Designing a minibinder against a Streptomyces heme-binding protein

The target is a heme-binding protein from Streptomyces, or possibly one domain of it. Its binding site is a largely nonpolar patch of helices and loops.

Target sequence: MPELTLEHAHRIVARGRSAAQDSGMNAVFAILDQGANLVTFSRMDNAWLASNELAIAKARTSVMFRAPTETLNAPLTVGEPLPHFDHVHTGGLLLLGGGVPLFDNDGKLIGGLGVSGGTPDQDAALARAATA

Starting binder, 94 residues: MSKWEEAREEALEVFEFIARYSNDPDVRREFRRKYEEAKRARNREEFIDFIYNSGSFAHVGNVFKKGLIKSKEHKKELARKFMAFILAFADLMS

Predicted structure:
């Protein structure tokens, strides 16, 4: 399947919502295609308003770098301040956990998922569960 | 220097650092190969295609997550280099 379909995106979100319910979280899920265009947006009841934009930004970031946003965030784990990072957030990039790229069976990028609703680690865990 | 050449220079800094200081000889070899491949890119398209096809951002992130550099000072320096690469690549793609 060389393209992300809406059906595929809905299955990913359904898995993510189930995992969020099981862990007592209220999350937002955004799925973008390989061009970073919005395919679906799903906000669980009681999810924070800020989670809407964060989920989209995480998805976009994972598409741009073809990498989970938690792996891009890895430098913060060494306690080093990230110089000029606040200048990168323009254009909608976000290096916090919860974004994952979506690939087809041939390894071709087909989109990205972004999840926001808890801590970055919790968001990353939901993203992994949704795409497992 | 063009945006893609700037991003390539930042990538080369990251790859060479890992190739020199990782504790794992397979990781050192892998990043030496990434260095040579990125250095050979002749234009924007070749550079971007290499970065994407090699999974470079994910692989560098995994160096941190898997503890493949042990020295605290080396981890700090790699963190600075990786963030410079991330920012240059984001600028290239904007």
């Amino acid at each position: 399947m060389p393209e992300l379909t809406l059906e595929h995106a809905h299955r990913i979100v359904a898995r993510g919502r189930s995992a969020a319910q099981d862990s007592g979280m209220n999350a937002v899920f955004a799925i973008l295609d390989q061009g970073a265009n919005l395919v679906t947006f799903s906000r669980m009841d009681n999810a924070w308003l800020a989670s809407n934009e964060l989920a989209i930004a995480k998805a976009r970031t994972s598409v741009m770098f073809r990498a989970p946003t938690e792996t891009l965030n890895a430098p913060l784990t060494v306690g080093e301040p990230l110089p000029h990072f606040d200048h990168v957030h323009t254009g909608g990039l976000l290096l916090l956990g919860g974004g994952v790229p979506l690939f087809d069976n041939d390894g071709k990028l087909i989109g990205g998922l972004g999840v926001s609703g808890g801590t970055p680690d919790q968001d990353a865990a939901l993203a992994r569960a949704a795409t497992a | 220097m063009s945006k893609w050449e700037e991003a390539r220079e930042e990538a080369l800094e990251v790859f060479e650092f890992i190739a020199r200081y990782s504790n794992d000889p397979d990781v050192r070899r892998e990043f030496r190969r990434k260095y040579e491949e990125a250095k050979r890119a002749r234009n924007r398209e070749e550079f971007i295609d290499f970065i994407y096809n090699s999974g470079s951002f994910a692989h560098v992130g995994n160096v941190f997550k898997k503890g493949l550099i042990k020295s605290k000072e080396h981890k700090k320096e790699l963190a600075r280099k990786f963030m410079a690469f991330i920012l240059a690549f984001a600028d290239l793609m904007s």

On the target, M64, F65, L72, P75, V78, L82 and F85 offer nonpolar surface, while R66, E70 and E80 add charges. The binder faces them with Y52 from helix 3 and several side chains from helices 4 and 5. All structures here are modeled, and all effects on binding are estimates that no experiment has tested. Each trial edits the template, meaning the best binder so far.

How would you characterize the predicted effect of R42K+K75L+M83Q on binding? Favorable: modeled binding improves, and these edits enter the template. On binder helix 5, Q83 gives up methionine's contact with target L95 but reaches P81 and hydrogen-bonds to the backbone of target E80 and L82. Binder L75 only grazes target V78, and loop residue 42 makes no lasting contact. An amide suits exposed loop backbone, although the trial cannot assign the gain to one edit.

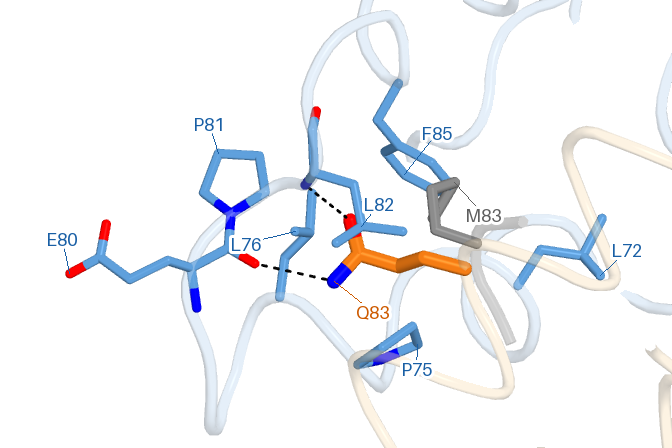
M83Q, with the old side chain in gray, the new one in orange, and target residues including E80, P81 and L82 in blue. These views use one predicted model apiece and draw its polar contacts as dashes; the text follows the consensus of the predictions, so the two can differ.

If A79G+R80Y+I86V goes into the binder, is the complex predicted to be more or less stable? Much less stable. On helix 5, G79 keeps little of alanine's contact with target P75, V86 no longer reaches target L72, and Y80 meets target L82 as arginine does. Binder Q83 also loses its hydrogen bond to target E80. Trimming two nonpolar side chains may loosen the fit.

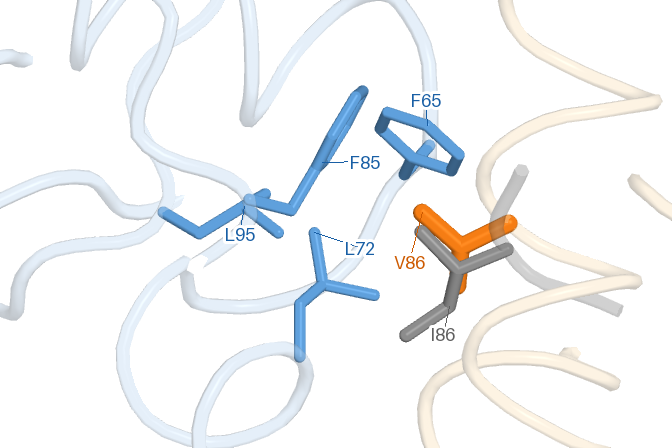
I86V beside target F65, L72, F85 and L95.

Would Y52L+K76M+R80M be a gain or a loss for predicted binding? A large loss. In the template, binder Y52 hydrogen-bonds to the backbone of target M64, which a leucine side chain cannot do, and the other edits remove positive charges near target V78 and L82. The variant cannot be placed reliably on the target, so its contacts are unknown.

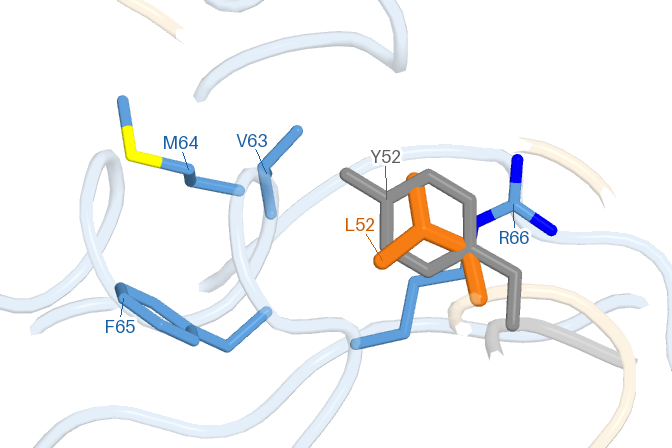
Y52L beside target M64, F65 and R66.

What is the expected affinity change for L87W? A decrease. Leucine on helix 5 rests against target F85 and V88, whereas tryptophan meets F85 and H89. Nearby, binder R80 leaves target L82, and binder Q83 loses target P75 and its hydrogen bond to E80. The bulky ring probably disturbs its neighbors' fit.

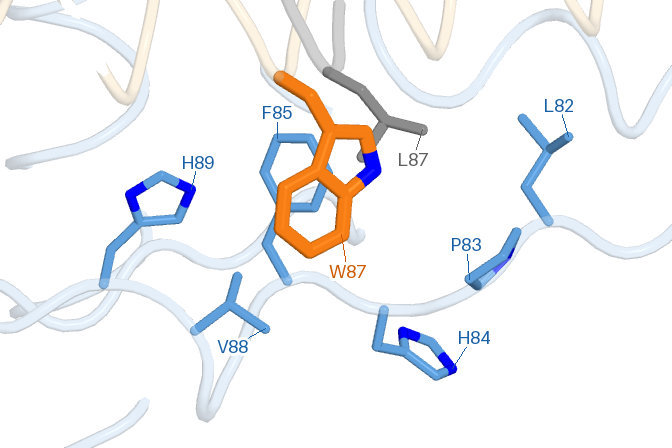
L87W beside target F85, V88 and H89.

Is predicted binding diminished in the F57D variant? Yes, greatly. Binder F57, on helix 4, lies against target F65 and L72, and with aspartate there the model finds no dependable binding arrangement. The likely cost is twofold: a large hydrophobic contact disappears, and a charge faces a surface that cannot compensate it.

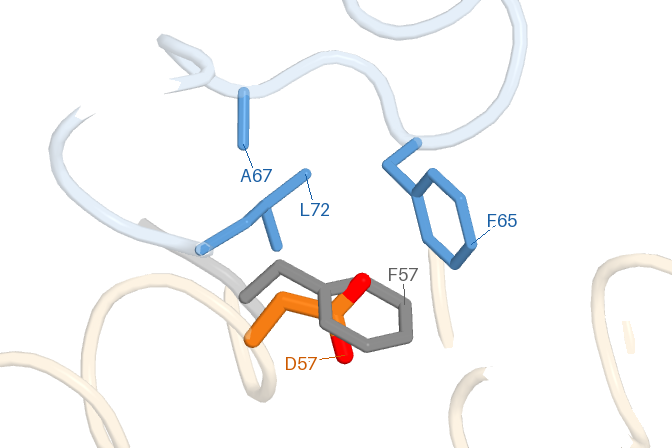
F57D beside target F65, A67 and L72.

Where does Y52I+K65R+A84D stand relative to the template in predicted binding? Far behind. Binder I52 still touches target R66 but loses the hydrogen bond to M64. On helix 4, R65 touches target T71 in place of lysine's salt bridge to E70, and on helix 5, D84 lacks alanine's faint contact with target L82. The two missing polar links could explain the drop.

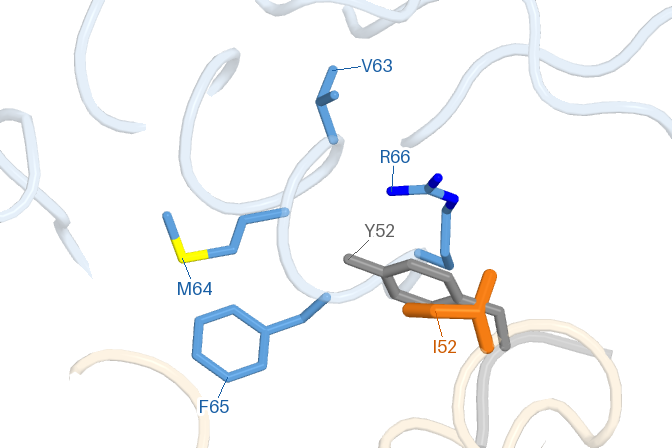
Y52I beside target M64, F65 and R66.

How would you characterize the effect of F64I on modeled binding? Favorable: predicted binding improves, and the edit is carried forward. Both side chains contact target A74, P75 and V78 from helix 4. The gains lie elsewhere, as binder A58 reaches target A67 and binder K65 reaches target T71 and A74. The more compact isoleucine may let the helix settle closer while still covering the nonpolar patch.

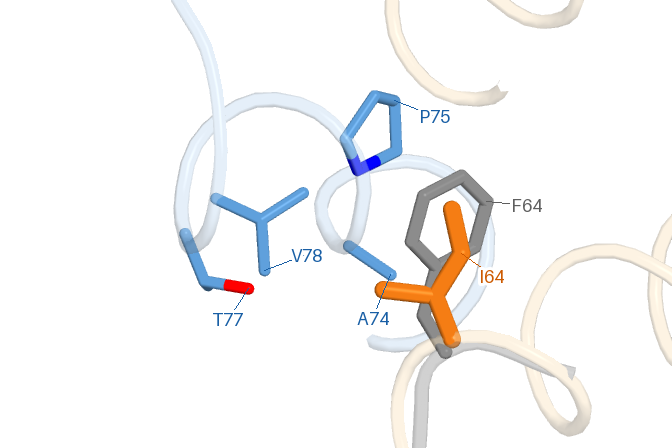
F64I beside target A74, P75 and V78.

With G61N+A79K+L87I, is the modeled complex more or less stable? Much less stable. Binder G61, on helix 4, only skims the target, but asparagine hydrogen-bonds to the backbone of target T71, N73 and A74. Binder K79 adds bonds to the backbone of target V78 and E80, while binder I87 loses target F85 and V88. The binder shifts and sheds other helix 4 contacts, suggesting that the new bonds come at the expense of overall fit.

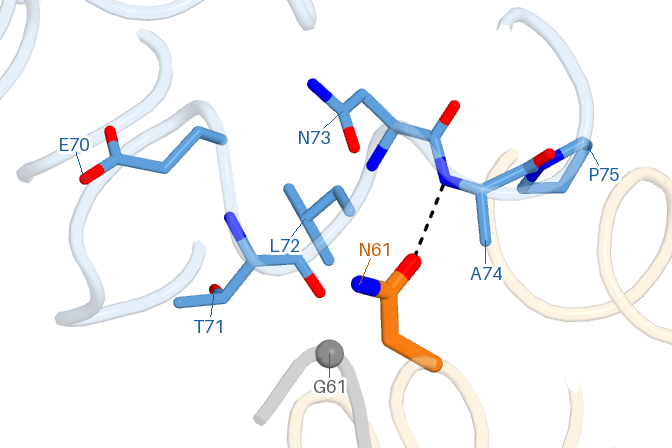
G61N beside target T71, L72, N73 and A74.

Would I64W+R80M+A84M be a gain or a loss for computed binding? A large loss. Binder W64 and M80 keep their predecessors' partners, and M84 meets target L82 more fully than alanine. However, binder A58 leaves target A67, and binder K65 loses its salt bridge to target E70. Tryptophan might prop helix 4 away, though it is not tested alone.

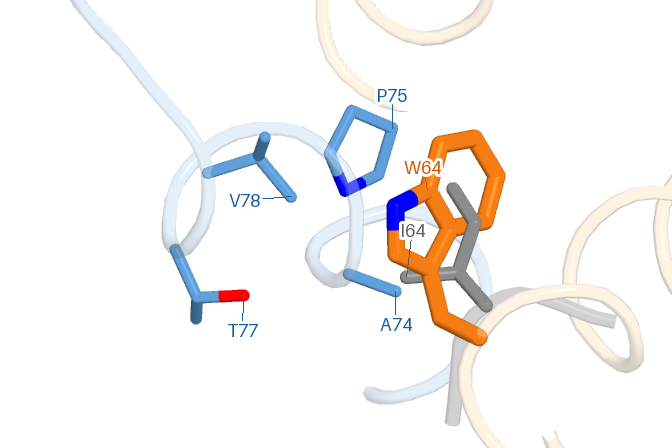
I64W beside target A74, P75 and V78.

What affinity change is expected for I64D+K65V+I86L? A large decrease. Binder D64 keeps only target P75 from isoleucine's nonpolar patch, and V65 loses lysine's contacts, including the salt bridge. Binder L86 holds target F65 but not L72 or F85. A misplaced charge, a missing charge and altered branching could each contribute.

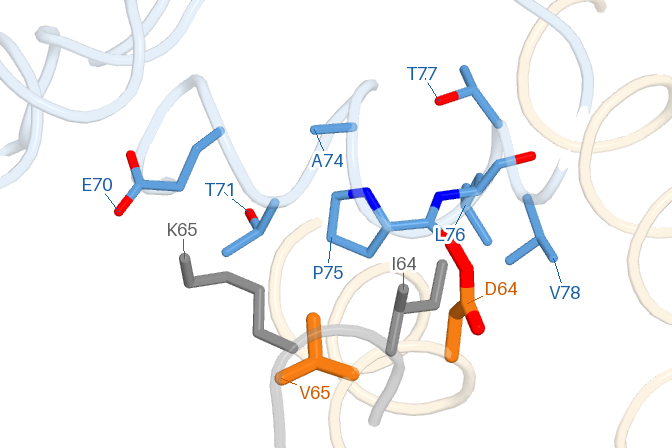
I64D+K65V beside target E70, T71, A74, P75 and V78.

Is modeled binding diminished in the F17H+I48V+G55S variant? No, it is predicted to be enhanced, and this becomes the template. The edits lie in helix 1, helix 3 and a loop, respectively, and none of these positions consistently touches the target before or after. Binder L75 gains contact with target V78, but the contacts do not really explain the result. An effect on the binder's own shape is possible.

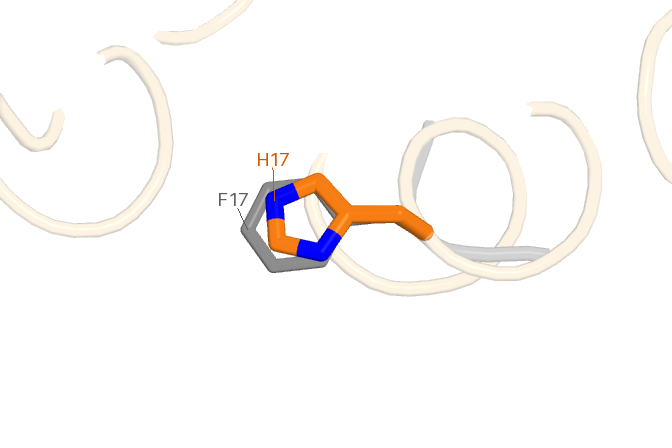
F17H, with no target residue near enough to be drawn.

Where does K65R stand relative to the template in computed binding? Behind it. Arginine keeps the salt bridge to target E70 and the contacts with T71 and A74. Despite some new contacts on helix 5, binder I64 loses target P75, binder R80 loses target L82, and binder Q83 loses its bond to target E80. Charge alone seems insufficient, and lysine's slimmer tip may fit better.

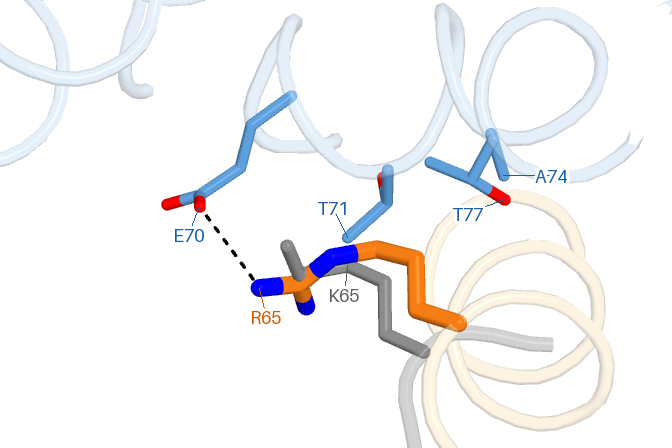
K65R beside target E70, T71 and A74.

How would you characterize the predicted effect of Y52F+G61P+F82W? Strongly unfavorable: modeled binding suffers. Lacking the hydroxyl, binder F52 loses the hydrogen bond to target M64. Binder P61 presses on target L72 and A74, while W82, on helix 5, trades target P75 for a bond to the backbone of L72. The binder moves, and its I64 loses target P75 and V78. Proline may also distort helix 4, but the causes cannot be separated.

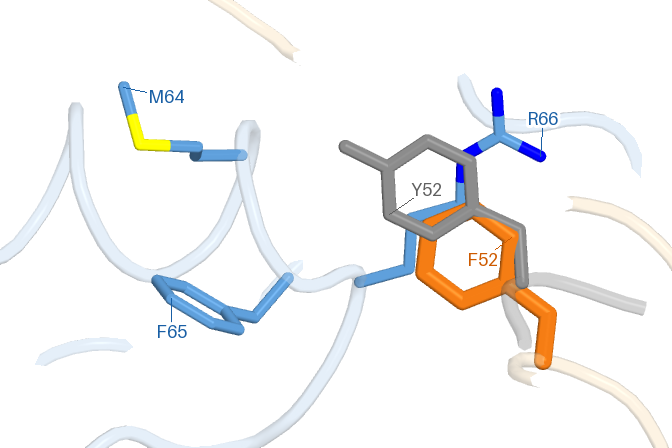
Y52F beside target M64, F65 and R66.

If G61T goes into the binder, is the predicted complex more or less stable? Much less stable. Threonine contacts target T71 and A74 more fully than glycine and hydrogen-bonds to the T71 backbone. Yet binder A58 and I64 lose target A67 and P75, respectively, and the salt bridge to target E70 breaks. As with asparagine and proline, a side chain here seems to crowd a spot where helix 4 needs to lie close.

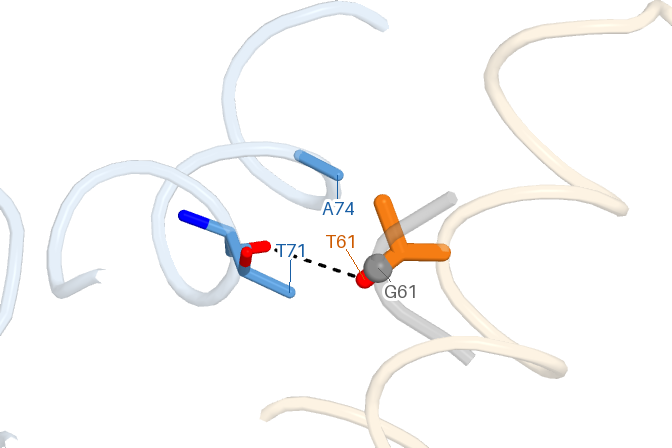
G61T beside target T71 and A74.

Would A58L+I64H+L87M be a gain or a loss for modeled binding? A loss. Although larger than alanine, binder L58 merely brushes target A67. Binder H64 keeps isoleucine's partners and adds a bond to the backbone of target A74, while M87 exchanges target V88 for H89. Binder A79 and Q83 both lose target P75, and Q83 loses its bond to target E80, so helix 5 may sit less well.

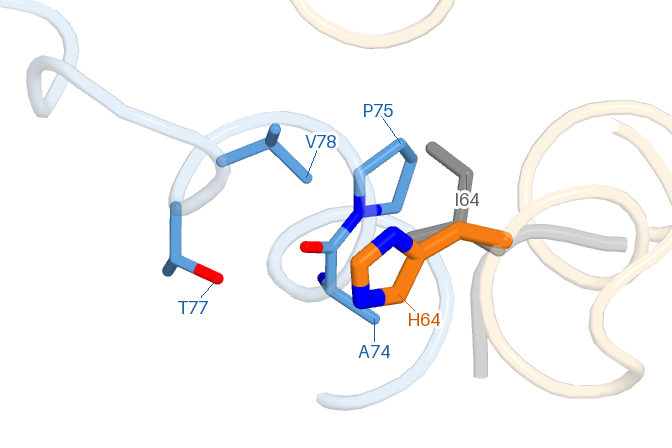
I64H beside target A74, P75 and V78.

What is the expected affinity change for Y52G+K65Y+L87V? A large decrease. Binder G52 loses the hydrogen bond to target M64 and most contact with R66. Binder Y65 bonds to the backbone of target E70 but cannot pair with its charge, and V87 reaches target F85 but not V88. Each edit removes an interaction, so the cost may be shared.

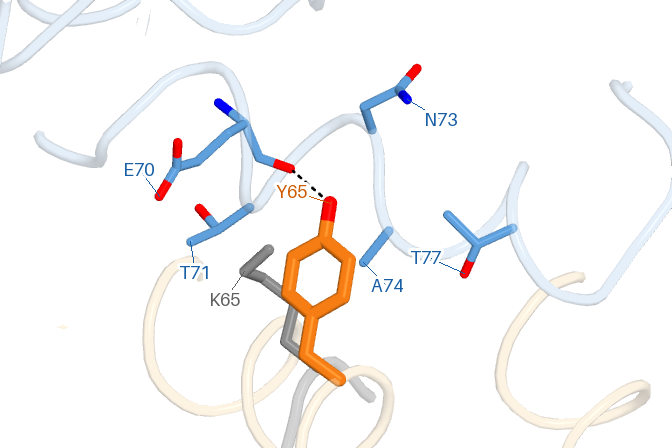
K65Y beside target E70, T71 and A74.

Is predicted binding diminished in the A58I+K76F+F82W variant? Yes, greatly. Binder I58 adds target P68 to its contacts and W82 adds target L72, while F76 loses lysine's faint touch on target V78. Meanwhile, binder I64 loses target V78, and binder K65 loses target T71 and the salt bridge to E70. The added bulk plausibly pushes helix 4 out of position.

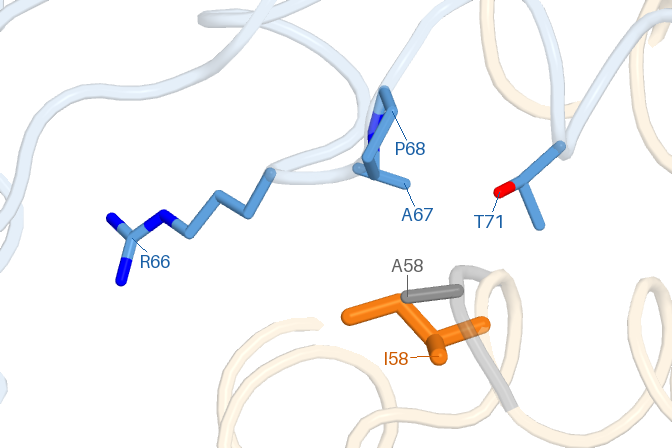
A58I beside target A67, P68 and T71.

Where does F89Y stand relative to the template in modeled binding? Far behind. Either ring, on helix 5, rests against target F65. Binder K76 gains polar links to target V78 and E80, but binder I64, K65 and R80 lose target P75, T71 and L82, respectively. The hydroxyl may be poorly accommodated, although the local contacts do not explain so large a drop.

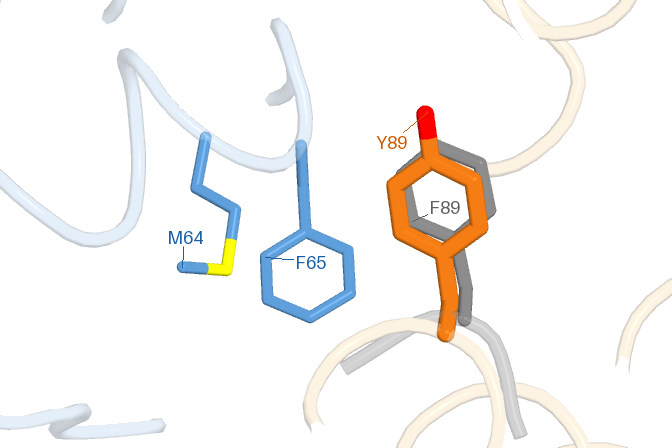
F89Y beside target M64 and F65.

The best design overall carries F17H+R42K+I48V+G55S+F64I+K75L+M83Q. It is predicted to bind far better than the starting binder, and its interface is modeled with confidence.

Final sequence: MSKWEEAREEALEVFEHIARYSNDPDVRREFRRKYEEAKRAKNREEFVDFIYNSSSFAHVGNVIKKGLIKSKEHLKELARKFQAFILAFADLMS

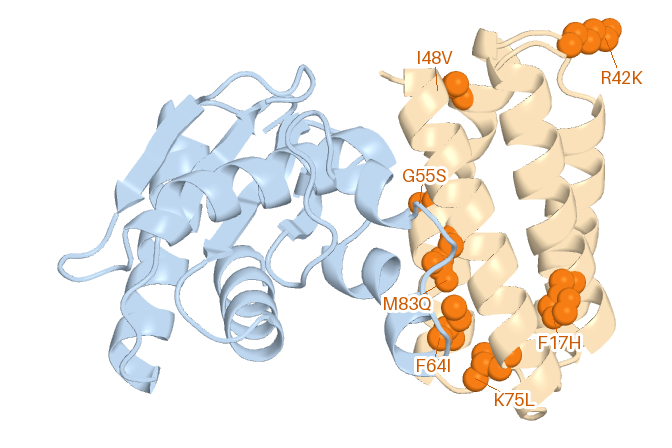
The whole final complex, with the target in pale blue, the binder in pale orange, and side chains that differ from the start as orange spheres.

The predictions favor a binder that covers this target's nonpolar surface with closely fitting side chains. Binder F57, I86 and F89 gather around target F65, binder L87 meets target F85 and V88, and binder M93 meets target M64. Binder I64, L75, A79 and F82 cover the patch around target P75 and V78. Single edits support phenylalanine over aspartate at binder position 57 and over tyrosine at 89, isoleucine over phenylalanine at 64, and leucine over tryptophan at 87.

The favored design also has a few polar anchors. Binder K65 pairs with target E70 and does better than arginine, binder Y52 bonds to the backbone of target M64, and binder Q83 bonds to the backbone of target E80 and L82. The evidence for Y52 and Q83 comes only from combined edits.

Where helix 4 approaches the target, the predictions favor small residues: glycine at binder position 61 and, less certainly, alanine at 58. They argue against adding bulk there, placing charge against the nonpolar patches, or gaining a hydrogen bond at the cost of the surrounding fit.